A protein surface that mixes acids, bases and hydrophobic side chains poses an awkward chemical problem: a binder has to cover the greasy parts without stranding the charges beside them. The target here, a cytoplasmic protein from the bacterial candidate phyla, presents such a surface across its strands and the adjoining loops and helix. The binder is an antibody Fv.

Target sequence: MPDRFFIGSCNLDLHVDSCQSLKDKRRIITSLKEKVKNRYNVAMCEFGDLSLWQRTRLGVVTCGNNKQHVDSSLKAVLDYIRKFRAISVVDFDIHVS

Starting design: VH: QVQLQESGPGLVKPSETLSLTCTVSGFSVFNRIWHWVRQAPGKGLEWLGVIDSPDNTYYNTPFTSRLTISVDTSKNQFSLKLSSVTAADTAVYYCARISLRDQSHWGQGTLVTVSS VL: EIVLTQSPDFQSVTPKEKVTITCRASQSVSTYLHWYQQKPDQSPKLLIKHASTLLSGIPSRFSGSGSGTDFTLTINSLEAEDAATYYCQQLLDLPYTFGQGTKLEIK

Predicted structure:
């Protein structure tokens, strides 16, 4: 049987609701990242809109030996993020390779 | 291939509810964020609202009391209801996927006329 | 709410000439601005995303520039098929408003 290794990513554009400063954004996004990483086996980074109070771009990465399971894991992370009241998802993209 | 198609009655009486459905093919309705936009005859584009999930919607300010956007994952559809319509609500209604990073997808549009 | 004001509202243009359309935002939208082309009885067609990125399949005579509050759509050598109405849309903050439109006609 061939060895199987899949890498999955979810790129998100988020709006940070009711944010008044970069410090407020940092607090909200740090909390979100920690909660997601505590619940799911993923790596995460903030990679865009770093100077905007109201927006951030967030990357989520995971891997596995089953393509459907990697895809389902990222969809579960997305659903969890969707329920976080301090932010709104503006756009996203899930890719598994 | 992602395709969007609006459907619903082309004629609605004043004070009644305008109801439209967008059927999505080539993609799960759950996996994207969906928009409604309208255009009155001879006028510009007016953004109506967006839905991310059943619990996450946003409506443009003039429509917050009258507009409902919903999703039906079993039929792969999302829908618009606009209550208490008047002649000012006569327009071509578009459903759309508006992307920040990729192609956008728009339905062909459907004209809804509000007339007694 | 972010208001987008396009200029001009209407322009009658000669083929092969350069056309410039502007979109001014009431507050900064960073680069979160799209440009659309709409021909009569058709859906809007995305030309430019994120202020300056040309979509696949769009002729290279179209370009976009700007950031913050001032944005420009340029058609470097107008062709007859470019007669249409053009809209900008901001996608930084809800509601995701459109400009009022700029109609281009051929002389």
């Amino acid at each position: 049987m061939p060895d199987r290794f899949f890498i999955g990513s979810c790129n998100l554009d988020l709006h940070v609701d009711s944010c008044q400063s970069l410090k407020d954004k940092r607090r909200i996004i740090t909390s979100l990242k920690e909660k997601v990483k505590n619940r799911y086996n993923v790596a995460m980074c903030e990679f865009g809109d770093l100077s905007l109070w109201q927006r951030t771009r967030l990357g989520v990465v995971t891997c596995g030996n089953n393509k459907q399971h990697v895809d389902s894991s990222l969809k579960a992370v997305l659903d969890y993020i969707r329920k976080f009241r301090a932010i709104s998802v503006v756009d996203f993209d899930i890719h598994v390779s | 291939q992602v395709q969007l198609q609006e459907s619903g009655p082309g004629l609605v009486k004043p004070s009644e509810t305008l109801s439209l459905t967008c059927t999505v093919s080539g993609f799960s309705v759950f996996n994207r964020i969906w928009h409604w936009v309208r255009q009155a005859p001879g006028k510009g584009l007016e953004w109506l609202g967006v839905i991310d999930s059943p619990d996450n919607t946003y409506y443009n300010t003039p429509f917050t009391s009258r507009l409902t956007i919903s999703v039906d994952t079993s039929k792969n559809q999302f829908s618009l209801k606009l209550s208490s319509v008047t002649a000012a609500d006569t327009a071509v209604y578009y459903c759309a996927r508006i992307s920040l990073r990729d192609q956008s997808h728009w339905g062909q549009g459907t004209l809804v006329t509000v007339s007694s | 709410e972010i208001v987008l004001t396009q200029s001009p509202d209407f322009q009658s243009v000669t083929p092969k000439e350069k056309v410039t359309i502007t979109c001014r935002a009431s507050q900064s939208v960073s680069t979160y601005l799209h440009w659309y082309q709409q021909k009569p009885d058709q859906s809007p067609k995305l030309l430019i995303k994120h202020a300056s990125t040309l979509l696949s399949g769009i002729p290279s005579r179209f370009s976009g520039s700007g950031s913050g509050t001032d944005f420009t759509l340029t058609i470097n050598s107008l062709e007859a098929e470019d007669a249409a109405t053009y809209y900008c849309q901001q996608l930084l903050d809800l509601p995701y408003t459109f400009g009022q439109g700029t109609k281009l006609e051929i002389k």

Every structure and outcome below comes from a computational prediction, and none is measured in an assay. Binder residues are labelled heavy or light, and numbering runs sequentially along each chain instead of following an antibody scheme. Each variant is built on the best design so far, called the template, and compared with it.

From what the model says, heavy N31→L/R101→V likely diminishes binding. In the starting design, heavy N31 only grazes target K75 and F92, while heavy R101, in CDR-H3, forms salt bridges with target D13 and D91. The variant has no reliable pose from which to read new contacts. Valine cannot pair with those acids, which is a plausible cause, but the two mutations are not tested separately. The starting design remains the template.

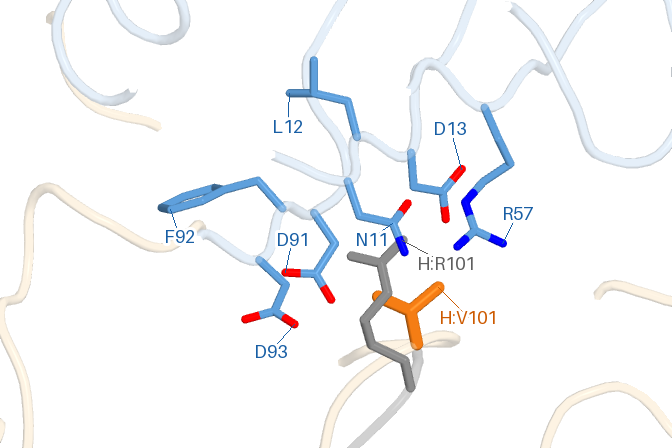
Heavy R101→V, with the old side chain in gray, the new one in orange, and target residues including N11, D13, R57 and D91 in blue. Throughout, dashed lines are the polar contacts of just the one model drawn; the discussion ignores those that don't recur across predictions.

With light Y96→F, the binder is predicted to outperform the template. The tyrosine in CDR-L3 hardly reaches target V90, whereas phenylalanine packs against it. Removing the hydroxyl probably makes the ring a better neighbour for this nonpolar strand residue. Elsewhere, heavy N56 gains a hydrogen bond to the backbone of target R82, and heavy R101 gains one to target N11, along with packing against target D91. The mutation is carried forward.

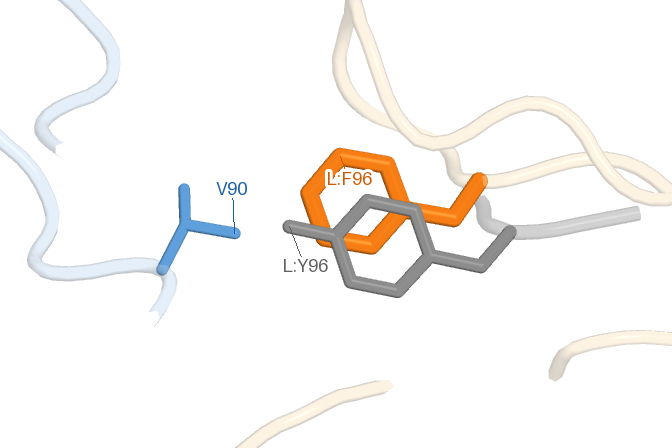
Light Y96→F beside target V90.

With heavy D52→E in place, the binder is expected to bind far worse. The aspartate in CDR-H2 holds target R82 through a salt bridge and a backbone hydrogen bond, and rests against both that residue and target V89. With glutamate, the model cannot place the binder with confidence. Since the charge is unchanged, the likely trouble is the extra methylene in a spot that suits a short acid. The template keeps its aspartate.

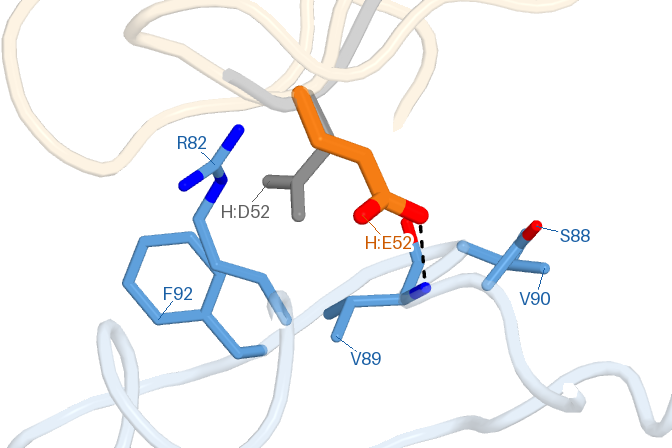
Heavy D52→E with target R82, S88, V89, V90 and F92.

Light D93→H is predicted to be roughly neutral for binding. The CDR-L3 aspartate hydrogen-bonds to target H15, while histidine only brushes target H15 and Q54. Light L92 picks up packing against target L52, and heavy D52 loses its backbone hydrogen bond to target R82. Either the bond to target H15 is worth little or these changes offset one another. The mutation is not kept.

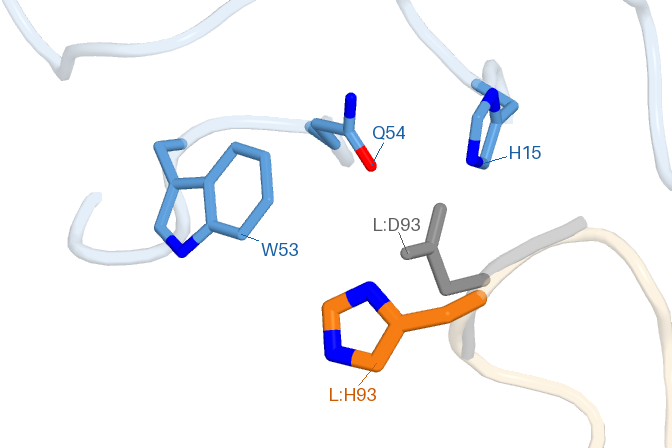
Light D93→H near target H15, W53 and Q54.

Heavy F30→H gives a binder modelled as tighter than the template. The phenylalanine in CDR-H1 lies against target D79 and makes a backbone hydrogen bond to target R82, yet the histidine has no persistent contact with the target. The contacts therefore do not explain the gain. This variant becomes the template.

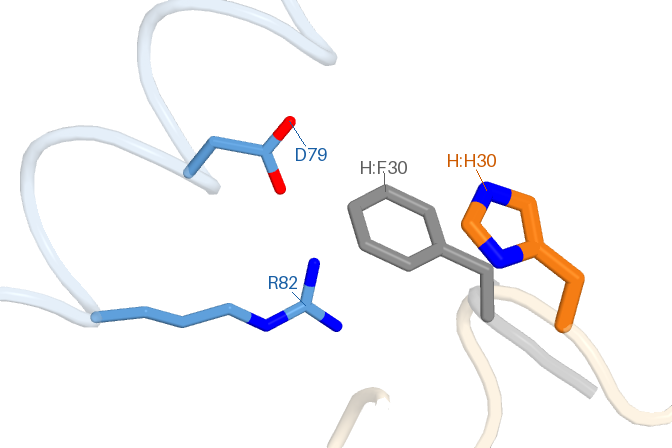
Heavy F30→H with target D79 and R82.

Carrying light L94→F, the design is predicted to be a stronger binder. Leucine at this CDR-L3 position packs against target H15. Phenylalanine keeps that contact and also reaches target S88, which suggests that a broad, flat ring spans the two strand residues better than a branched side chain does. The mutation joins the template.

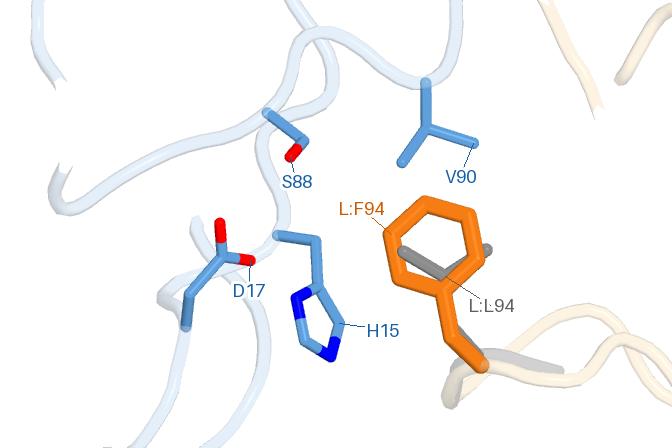
Light L94→F with target H15, D17, S88 and V90.

According to the model, light L92→E likely diminishes binding sharply. The leucine, also in CDR-L3, leans on target R55 and makes a backbone hydrogen bond to it. Glutamate keeps both and adds a salt bridge, but the binder shifts on the target. Heavy H30 now meets target D71 and K75, while heavy I33 loses its packing against target V89 and V90, and heavy D52 its packing against target R82. One attractive ion pair apparently cannot pay for the fit lost elsewhere, and the variant is dropped.

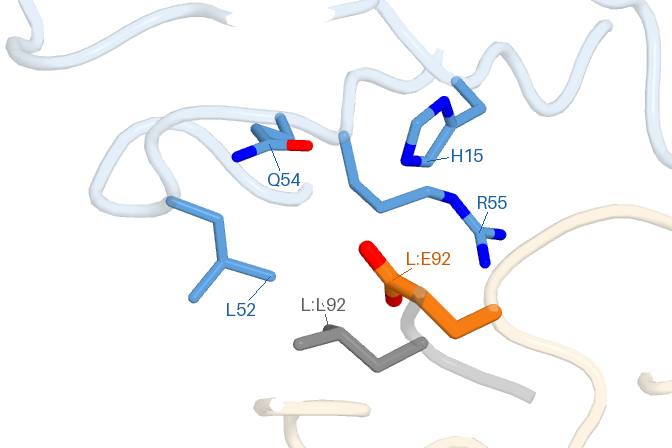
Light L92→E with target H15, L52, Q54 and R55.

With light L92→H, the binder underperforms the template in the prediction. The leucine's packing and backbone hydrogen bond with target R55 give way to glancing contacts with target H15, L52 and R55. Histidine seems not to settle against the arginine as leucine does, so leucine stays.

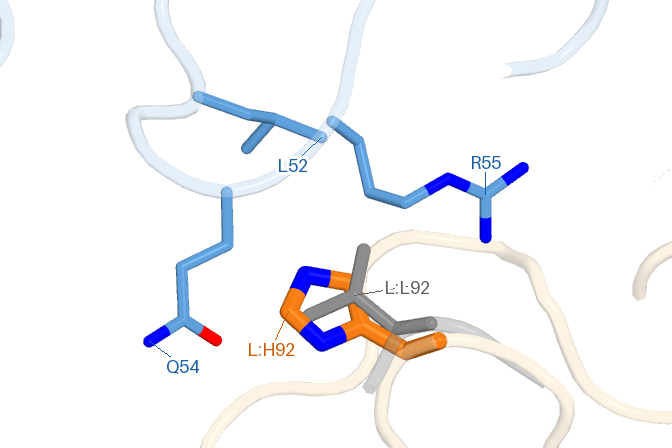
Light L92→H beside target L52, Q54 and R55.

With light Q27→T in place, the binder is expected to bind about the same. Neither side chain at this CDR-L1 position makes lasting contact with the target, which probably accounts for the indifference. Heavy D52 loses its packing against target R82 at no evident cost. The template is unchanged.

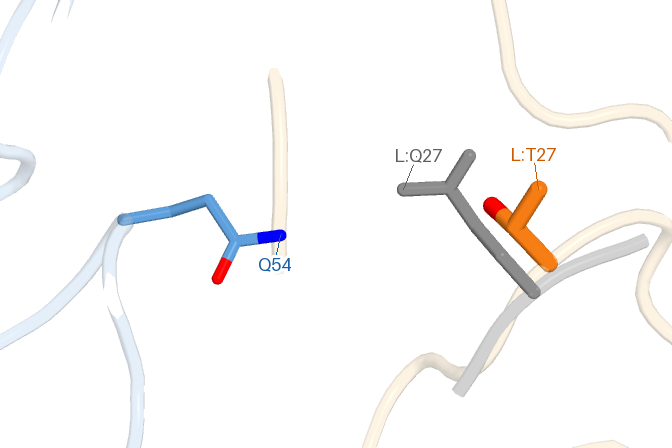
Light Q27→T shown with target Q54.

Light F94→T is predicted to be strongly detrimental to binding. The ring covers target H15 and S88, whereas threonine holds on to nothing, and nearby light F96 loses its packing against target V90. Heavy Y58 gains a hydrogen bond and packing with target S88, but these do not make up the loss. With phenylalanine ahead of both leucine and threonine, this position appears to reward a large nonpolar surface. Phenylalanine is retained.

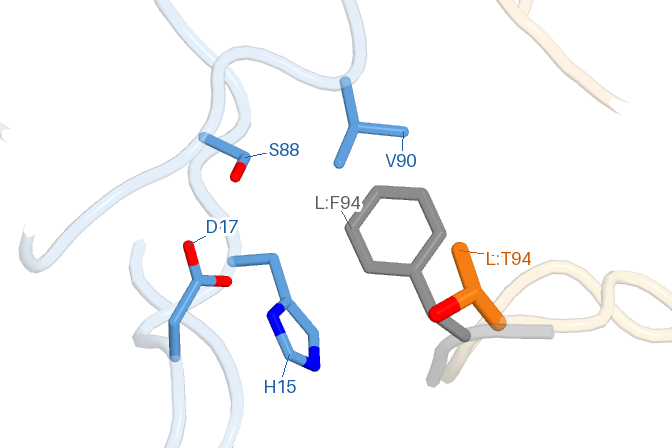
Light F94→T with target H15, D17, S88 and V90.

Heavy R101→W yields a binder computed to be far looser than the template. Arginine bridges target D13 and D91, hydrogen-bonds to the backbone of target N11 and packs along the strands, despite the like charge of target R57 close by. Tryptophan lies against target D13 and R57 but forms no salt bridges. Its neighbours suffer too: heavy L100 loses its hold on target D13 and D91, and heavy D102 ends up near another acid, target D93. Bulk seems a poor substitute for positive charge here, in keeping with the earlier valine variant, and arginine stays.

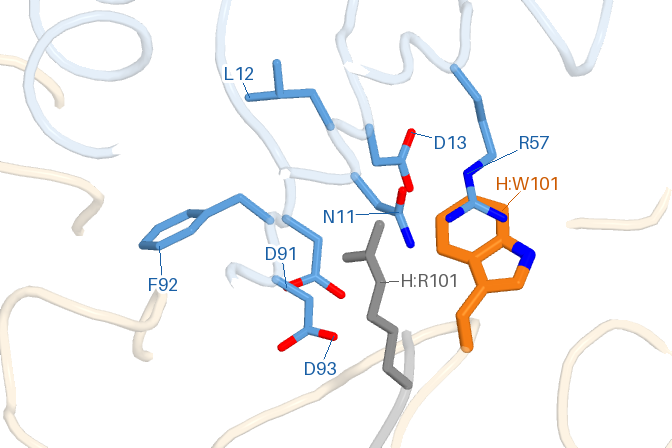
Heavy R101→W among target residues including N11, D13, R57, D91 and D93.

Carrying heavy Y58→K/light L92→F, the design is probably a stronger binder, by the model's account. Heavy Y58 in CDR-H2 has no consistent partner, while lysine forms a salt bridge with target D17 in a loop. Light F92 keeps the leucine's contacts with target R55 and extends its packing to target L52 and Q54. Both changes are chemically reasonable, and this variant alone cannot divide the credit. Both enter the template.

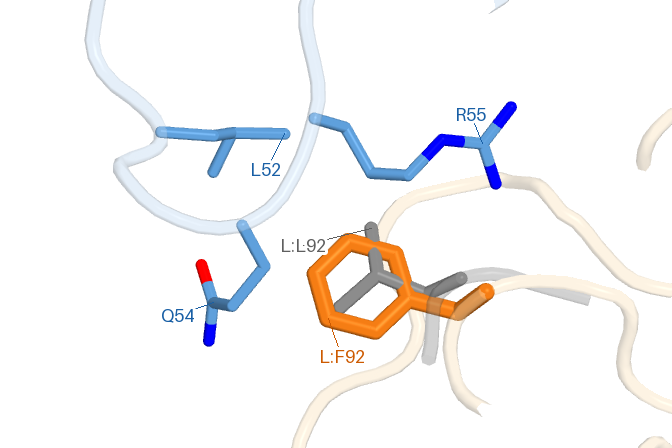
Light L92→F with target L52, Q54 and R55.

The model suggests that the reversal light F92→L has little effect on binding. Leucine still packs against target R55, though without the backbone hydrogen bond or the ring's contacts with target L52 and Q54. Because heavy K58 is still present, this points to the lysine as the main source of the preceding gain. The template keeps light F92.

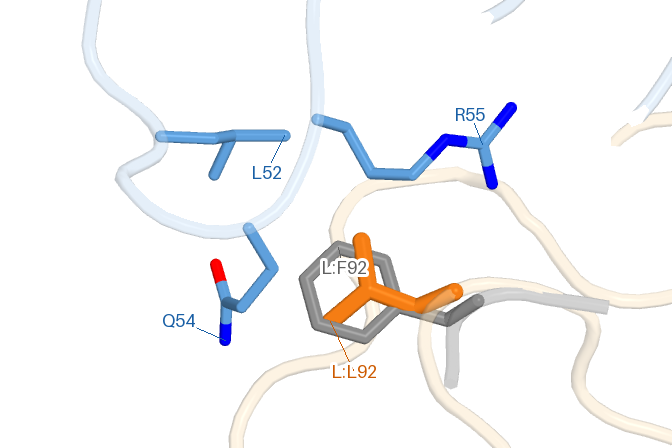
Light F92→L with target L52, Q54 and R55.

With light Y32→R, the binder is predicted to underperform the template. The CDR-L1 tyrosine hydrogen-bonds to target D49 and packs against target D49 and R55. Arginine forms salt bridges with target D13 and D49, but brings its charge close to target R55 and R57. Meanwhile heavy L100 loses packing against target D13 and D91, and heavy R101 loses its bond to the backbone of target N11. Repulsion and a disturbed CDR-H3 plausibly outweigh the new ion pairs, so tyrosine remains.

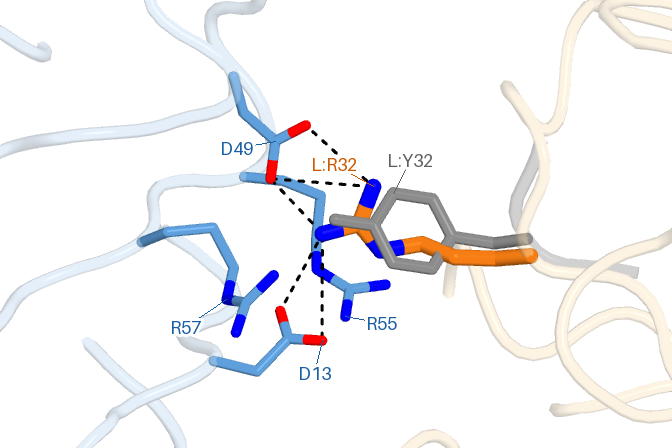
Light Y32→R with target D13, D49, R55 and R57.

With light Y32→H/F92→T in place, the binder is expected to bind about as well as the template. Histidine reproduces the tyrosine's hydrogen bond to target D49 and its packing against target D49 and R55. Threonine keeps only the contact with target Q54. Light S30 and light D93 gain packing against target L52 and Q54 respectively, while heavy N56 loses its bond to target R82 and heavy L100 its packing against target D91. These changes may cancel out, and neither mutation is kept.

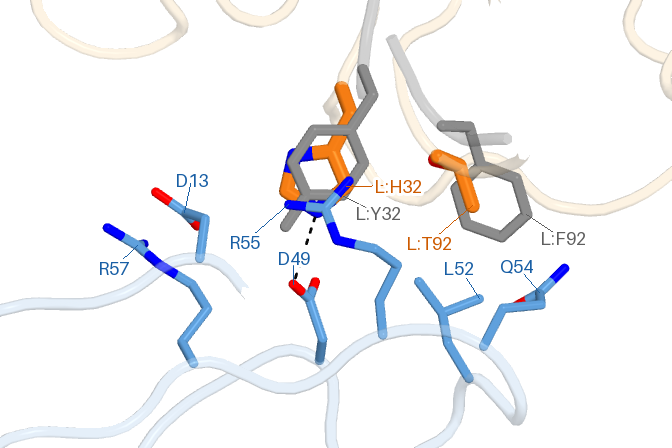
Light Y32→H/F92→T with target residues including D49, L52, Q54 and R55.

The best design overall carries heavy F30→H/Y58→K and light L92→F/L94→F/Y96→F. It is predicted to bind far better than the start, with a confidently modelled interface.

Final design: VH: QVQLQESGPGLVKPSETLSLTCTVSGFSVHNRIWHWVRQAPGKGLEWLGVIDSPDNTKYNTPFTSRLTISVDTSKNQFSLKLSSVTAADTAVYYCARISLRDQSHWGQGTLVTVSS VL: EIVLTQSPDFQSVTPKEKVTITCRASQSVSTYLHWYQQKPDQSPKLLIKHASTLLSGIPSRFSGSGSGTDFTLTINSLEAEDAATYYCQQLFDFPFTFGQGTKLEIK

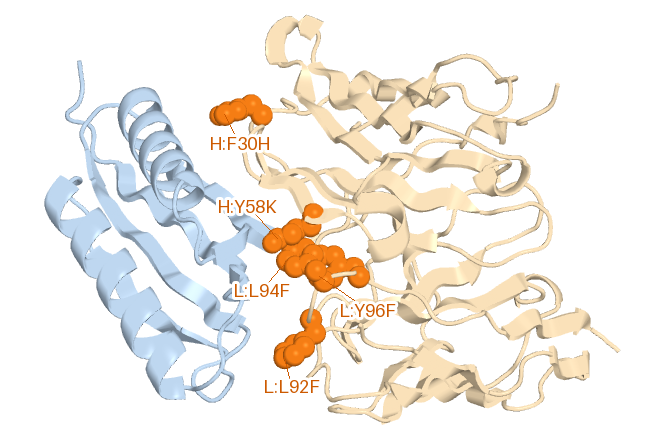
The whole final complex, with the target in pale blue, the binder in pale orange and the side chains that differ from the start as orange spheres.

Against this target, the predictions favor well-placed charges on the heavy chain: arginine at heavy 101 for target D13 and D91, a short aspartate at heavy 52 for target R82, and probably lysine at heavy 58 for target D17. They also favor nonpolar cover over the strands, with phenylalanine at light 94 on target H15 and S88 and at light 96 on target V90. Heavy I33 and L100 add packing, although neither is varied, and histidine is preferred to phenylalanine at heavy 30 for reasons that remain unclear.

Near target D49 and R55, light 32 appears to suit a ring that can hydrogen-bond. Light 92 accepts leucine or phenylalanine, and threonine at least alongside light H32, but fares worse with histidine or glutamate. The predictions argue against lengthening the acid at heavy 52, shrinking light 94, removing the charge at heavy 101, or adding a salt bridge at the expense of the surrounding fit.